The target is a ChrR-like cupin domain-containing protein.

Target sequence: MAATQKEFSDSPARPPVGTSPSSRTASPWYSVGPGIWELLLNGDASTHEKSVLQWYEPNSLSANDQIITHTYIEEVILVEGELEDLTLGMAWSSGAYAYRNPGMKHGPYKASKQGCLMFVRTSSPA

Starting minibinder: MIDVAEFMKEHPLGQFEYAYDLIEIAKEEGDKELIDQITEGVKTMVQDDSRNYLLKKLEEAKQ

Predicted complex (target, then binder):
Amino acid sequence: MAATQKEFSDSPARPPVGTSPSSRTASPWYSVGPGIWELLLNGDASTHEKSVLQWYEPNSLSANDQIITHTYIEEVILVEGELEDLTLGMAWSSGAYAYRNPGMKHGPYKASKQGCLMFVRTSSPA
Amino acid sequence: MIDVAEFMKEHPLGQFEYAYDLIEIAKEEGDKELIDQITEGVKTMVQDDSRNYLLKKLEEAKQ
């Protein structure tokens, strides 16, 4: 299912910190790992063709605690809070941007005590 | 019991939530066949980090 044309709309409130991954009260946010939530903005959640928000709760770690590689293109901009790259030992905040071709090694990540909200676009390579 | 992989395919937004809960049920009941079924379903997940996390939990549950 391809992306659709959309106007501005408000984002649903993020789940309270500590909400169980299986909690229905988090809808329309869904869990993608302990302390990590995703909201589908556009595209197809069953593929790598999507635009989402991801919310890392304060102090949460990326679900995979190892260096990450992907088979898809990943584009990220940080919207709120801070994200630490545990391999590089560097932290990034609002406005920070990353574009990852398939196979690029990155992470793992840890959100700061404020958490980290980010926009993520993924797509399949041509 | 439903086909875990088929259910997960039909509900892509709830895959982590569903598998997360089902693993705990399988562990509480000592249901090793269900652990294997969940494992096959989790292998089909598109979200790399979610998939890898759950596979690790499933491997721990087999021990």

All structures and binding effects described here are computed predictions, not measurements.

## Variant 1: F16Y, K56N

In the binder's second helix, F16 rests against target P21, S31, V32 and G33, while K56 in the fourth helix forms a salt bridge with target D65. With F16Y and K56N in place, the binder is predicted to underperform the starting design, which remains the current lead.

No reliable pose emerges. Burying a tyrosine hydroxyl may be costly, as may losing the charge pair.

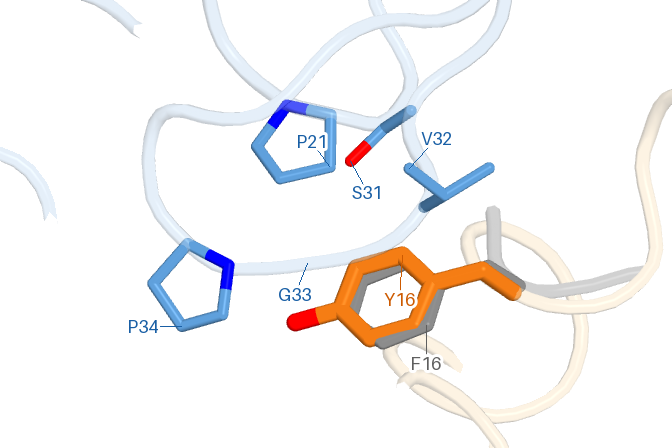
F16Y beside target P21 and S31 to P34, with the old side chain gray, the new one orange and target residues blue. Only one of the repeated predictions is pictured each time, with dashes for its possible hydrogen bonds; the text follows the consensus of the predictions, so the two can differ.

## Variant 2: F16I, E17D, V46D, K56R

Besides revisiting binder F16 and K56, this variant changes helix 2 residue E17, which touches target S22, and loop residue V46, which lies against target S46, T47 and H48. Together, the substitutions make for a far worse predicted binder.

Its placement is uncertain. Removing an aromatic ring and putting a charge at a packing position are both plausible causes.

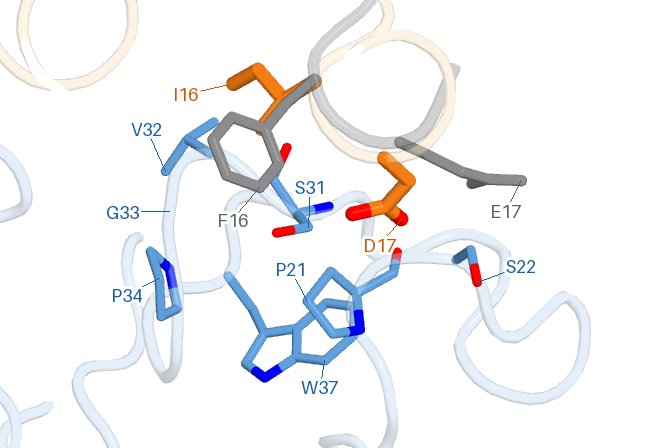
F16I and E17D, overlaid on the earlier pose, near target P21, S22 and S31 to P34.

## Variant 3: Y20L, S50V, Y53T, K56H

Binder Y20 in helix 2 touches target P21. Along helix 4, S50 hydrogen-bonds to the target's V32 backbone, Y53 meets target P34 and A63, and K56 pairs with target D65. If tested, this variant is expected to come out far behind the current lead.

It cannot be positioned reliably. Two rings that suit proline surfaces, the serine hydroxyl and a full positive charge all disappear at once, so none can be singled out.

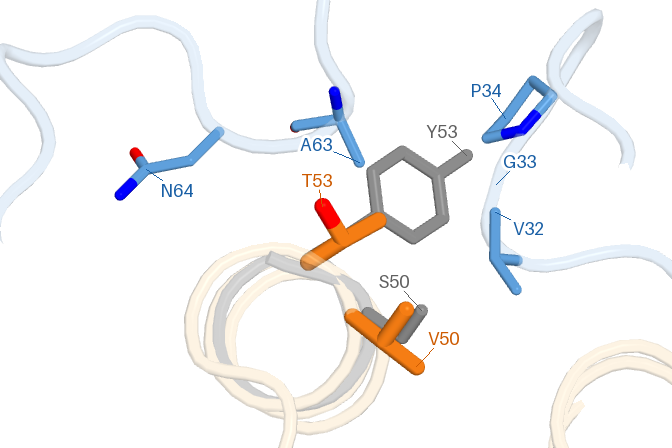
Y53T and S50V, overlaid on the earlier pose, near target V32, P34 and A63.

## Variant 4: L13P

Binder loop residue L13 nestles against target Y30 and A45. In a word, the prediction for L13P is worse.

There is no dependable pose to inspect, but proline probably lacks leucine's hydrophobic reach and may also distort the loop.

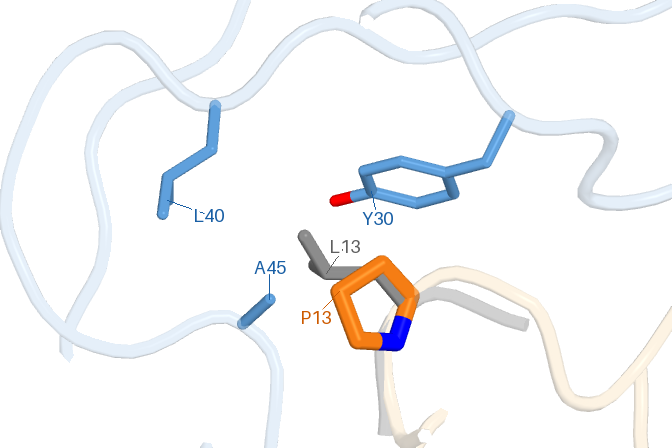
L13P beside target Y30, L40 and A45.

## Variant 5: M45E

M45 lies in a binder loop and has no consistent contact with the target. The modelled interaction of the M45E variant loses strength against the current lead, still the starting design.

The binding geometry is unresolved, and contacts do not explain the loss. Perhaps methionine supports the binder's own fold.

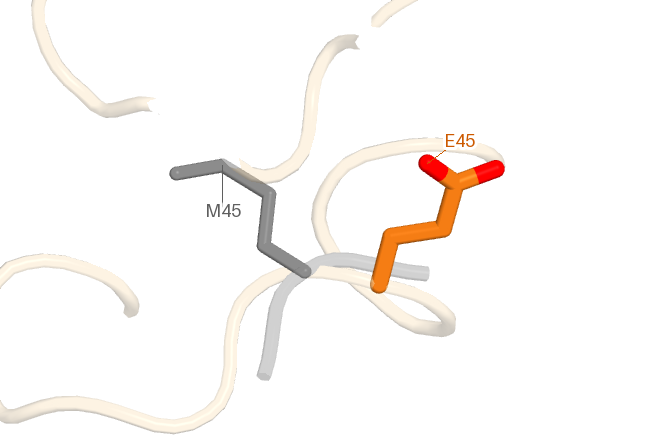
M45E, overlaid on the earlier pose, with no target residue close enough to draw.

## Variant 6: D48E, N52Y

On binder helix 4, D48 hydrogen-bonds to target H70, and N52 only grazes target N64. For D48E with N52Y, the predicted binding verdict is strongly favorable, and this variant becomes the current lead.

E48 fits against target H48, T71 and Y72, hydrogen-bonding to both the backbone and side chain of T71. Y52 leans on target N64 and hydrogen-bonds to target D65. Glutamate's extra methylene likely brings new partners within reach, while tyrosine offers a broad ring with a polar tip. Either or both could drive the gain.

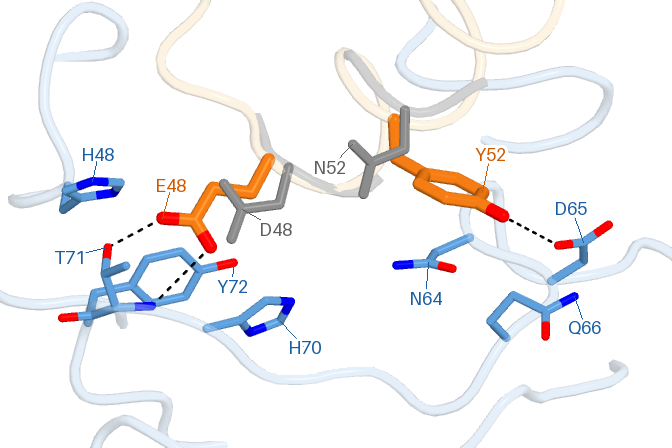
D48E and N52Y among target H48, N64, D65 and H70 to Y72.

## Variant 7: E17D, V46A

Binder E17 touches target S22, and binder V46 covers the target loop from S46 to H48. With both shortened, the binder is predicted to underperform the current lead.

D17 contacts target P21 and S22, and binder Q47 picks up target V32. A46 makes a backbone hydrogen bond to target H48 but packs against target T47 alone. Thinner coverage of that loop may be responsible, though E17D could contribute.

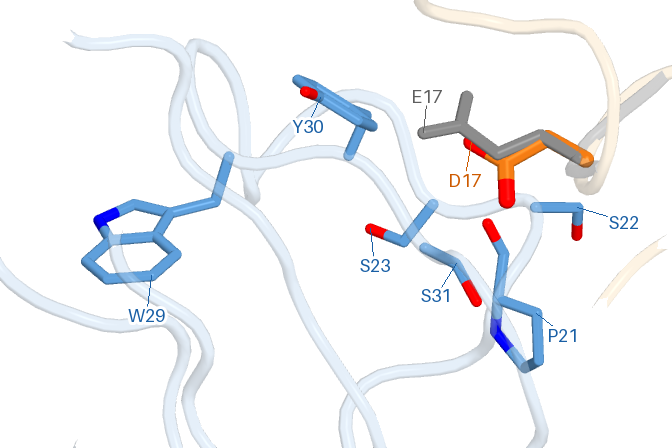
E17D near target P21, S22 and S31.

## Variant 8: E17H, Y20I

Binder E17 and Y20, a helical turn apart, meet target S22 and P21 respectively. Against the target, E17H with Y20I makes for a much worse predicted binder than the current lead.

H17 still reaches target S22, and binder Y52 adds target Q66. However, I20 finds no lasting partner, and binder F16 also loses target P21. This suggests that aromatic packing around that proline matters, although the histidine's effect cannot be separated.

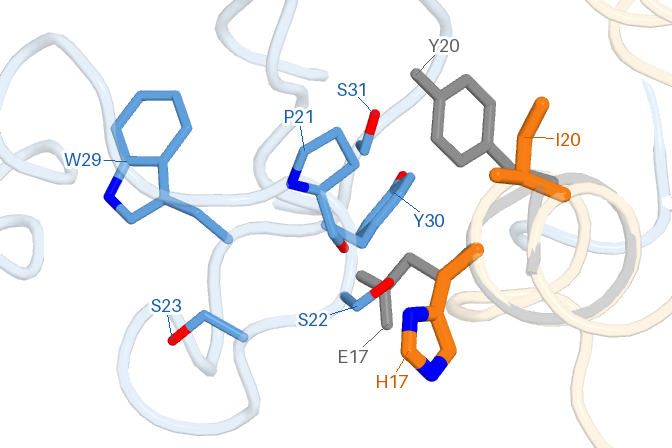
E17H and Y20I near target P21 and S22.

## Variant 9: L13V, V46T

Binder L13 contacts target Y30 and A45, while binder V46 sits against target S46 to H48. If tested, this pair of substitutions is expected to come out about level with the current lead, and it is not kept.

V13 retains only target Y30. T46 hydrogen-bonds to the target's S46 backbone and, through its own backbone, to target H48, while binder E17 gains target S31. Threonine resembles valine in shape, and its polar contacts may offset the lost packing.

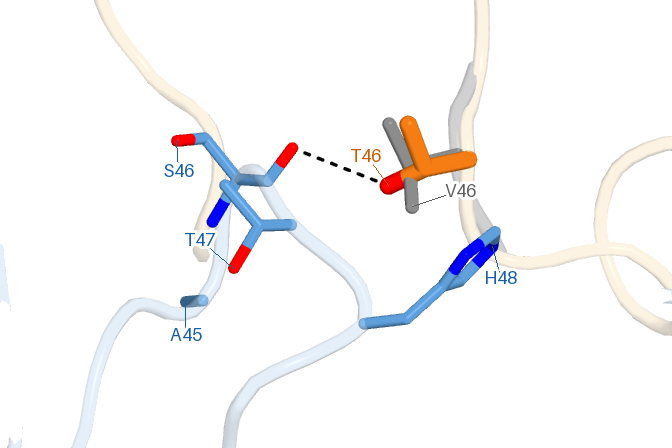
V46T beside target A45 to H48.

## Variant 10: E48F, D49N

Binder E48 engages target H48, T71 and Y72. Its helix neighbor D49 touches target N64 and hydrogen-bonds to target H70. Summed up briefly, the prediction for E48F with D49N is far worse than the current lead.

F48 lies against target A63 and D65 instead, and N49 hydrogen-bonds to the target's A63 backbone. Contacts shift elsewhere too: binder Y53 loses target A63, while binder E17 gains a salt bridge with target R24. These replacements apparently cannot make up for the hydrogen bonds to target H70 and T71.

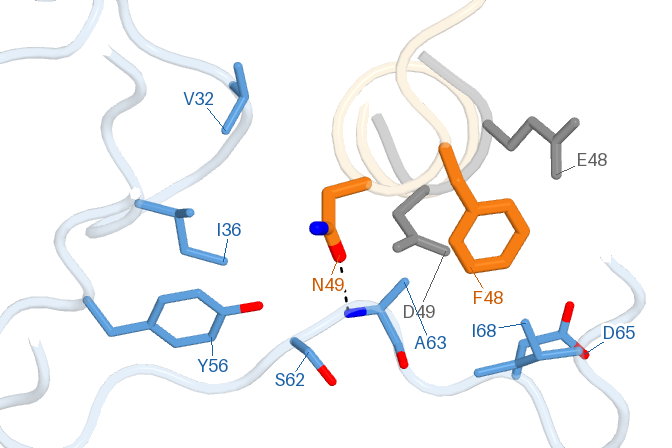
E48F and D49N near target S62, A63, D65 and I68.

## Variant 11: Q47N

In the current lead, loop residue Q47 hydrogen-bonds to target E38 and K50. The modelled interaction of the Q47N variant gains strength, and the substitution is carried forward.

N47 only brushes target V32 and E38. Binder P12 gains target A45 and binder L13 gains target L40, while binder F16 loses target P34. The contacts at position 47 do not explain the improvement, but a shorter side chain may let nearby parts of the binder settle closer.

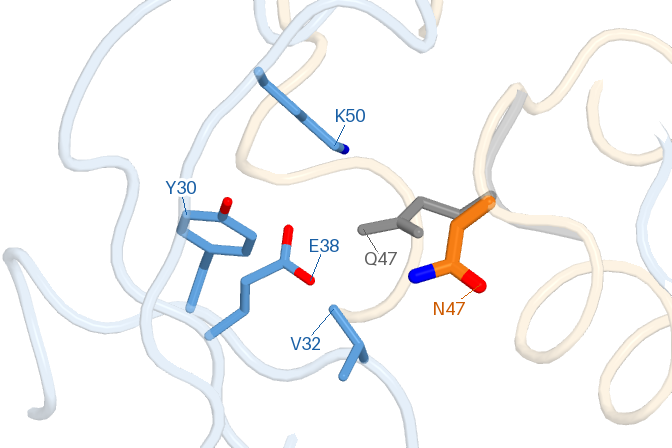
Q47N near target V32, E38 and K50.

## Variant 12: G14N, K32L, I38V, V46I

Binder G14, in a loop, and K32 and I38, in helix 3, have no persistent target contacts, whereas V46 meets target S46 to H48. Looking at the substitutions together, the computed binding verdict is favorable, and all four enter the current lead.

I46 covers the same target residues, and the other three remain uninvolved. Isoleucine may fill the space more snugly, but indirect effects from the others are also possible.

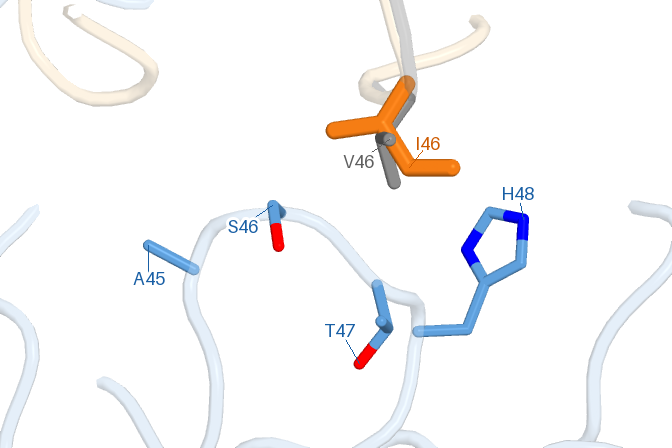
V46I beside target A45 to H48.

## Variant 13: K62R

K62, near the end of binder helix 4, has no regular target partner. With K62R in place, the binder is predicted to roughly match the current lead, so lysine stays.

Arginine finds no partner either, and it preserves the charge, which probably explains the indifference.

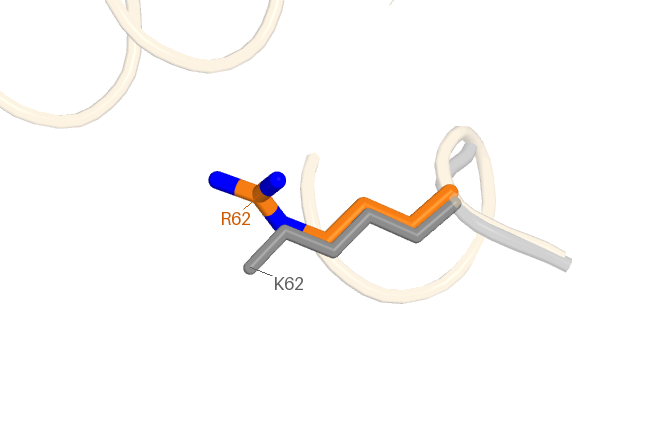
K62R, with no target residue close enough to draw.

## Variant 14: A5V

A5 in binder helix 1 sits outside the interface. A5V makes for an essentially unchanged binder in the predictions and is not adopted.

Valine also stays clear of the target, so its added bulk presumably has nothing to act on.

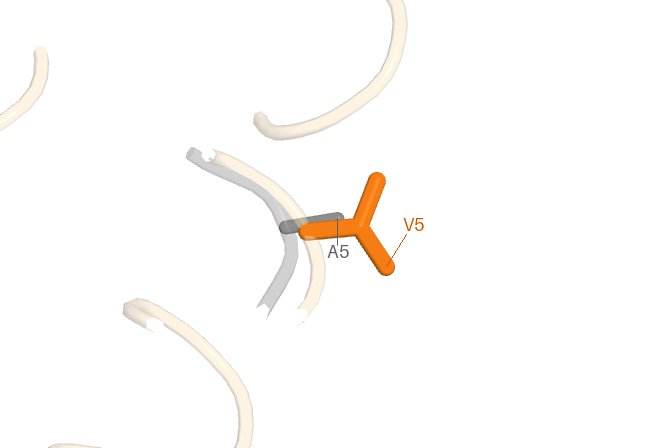
A5V, with no target residue near enough to show.

## Variant 15: N47F

Binder loop residue N47 makes only glancing contact with target V32 and E38. If N47F is tested, it is expected to come out far behind the current lead.

F47 presses against target K50, but binder E48 loses its packing with target H48, T71 and Y72. The bulky ring seems to gain its contact by dislodging a more valuable neighbor.

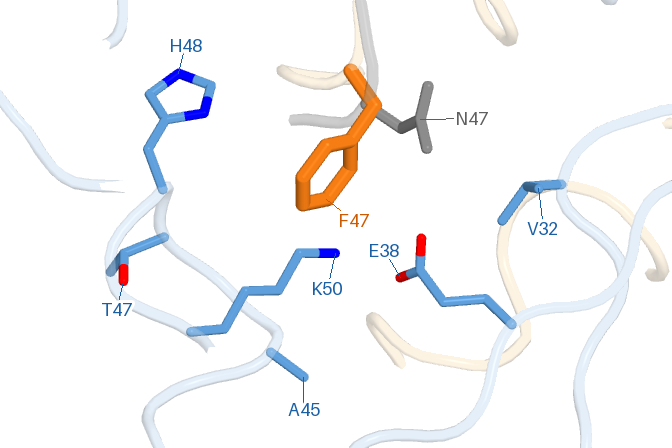
N47F near target V32, E38, H48 and K50.

## Variant 16: E48S, Y52A

Binder E48 contacts target H48 and H70 to Y72, with hydrogen bonds to T71. Binder Y52 rests on target N64 and hydrogen-bonds to target D65. In a word, the prediction for E48S with Y52A is worse, and the current lead stands.

S48 keeps only a hydrogen bond to target H70, which binder D49 no longer contacts. A52 touches target N64 but misses D65. Short side chains likely cannot span the gap to this target loop.

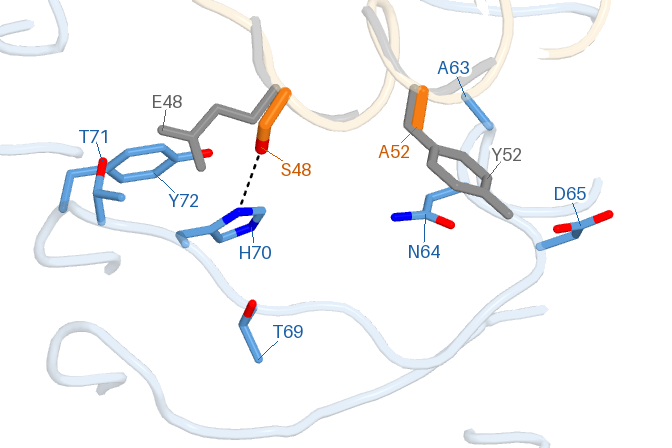
E48S and Y52A near target N64, D65 and H70 to Y72.

## The resulting design

The best design overall carries G14N, K32L, I38V, V46I, Q47N, D48E and N52Y, and is predicted to bind far better than the start.

Final sequence: MIDVAEFMKEHPLNQFEYAYDLIEIAKEEGDLELIDQVTEGVKTMINEDSRYYLLKKLEEAKQ

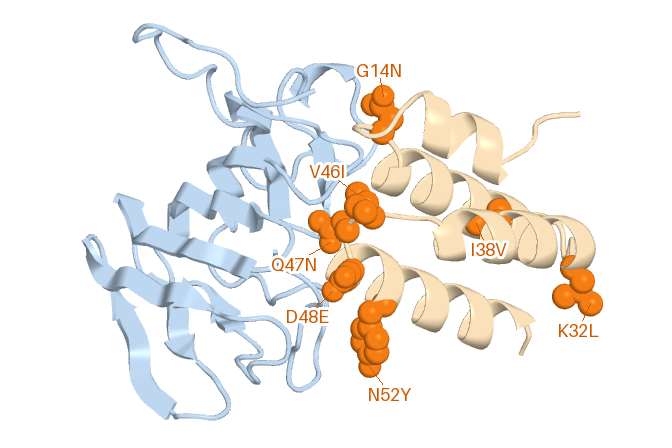
The final complex, with the target pale blue, the binder pale orange and side chains that differ from the start as orange spheres.

## What this target wants

Along the target loop from A63 to Y72, the predictions favor side chains that reach hydrogen-bonding partners: binder E48 for target T71, D49 for target H70, and Y52 for target D65. The largest gain comes from introducing E48 and Y52 together. The same helix retains S50 for the target's V32 backbone, aromatic Y53 for target P34 and A63, and positive K56 for target D65.

Elsewhere they favor packing, with aromatic binder residues 16 and 20 around target P21, leucine at 13 against target Y30 and A45, and an uncharged, beta-branched residue at 46 against target S46 to H48. Most of these preferences are inferred from combined substitutions.

Single substitutions favor compact asparagine at binder position 47 and argue against phenylalanine there, proline at 13 and glutamate at 45. Conservative changes away from the interface, at binder positions 5 and 62, are predicted to make little difference.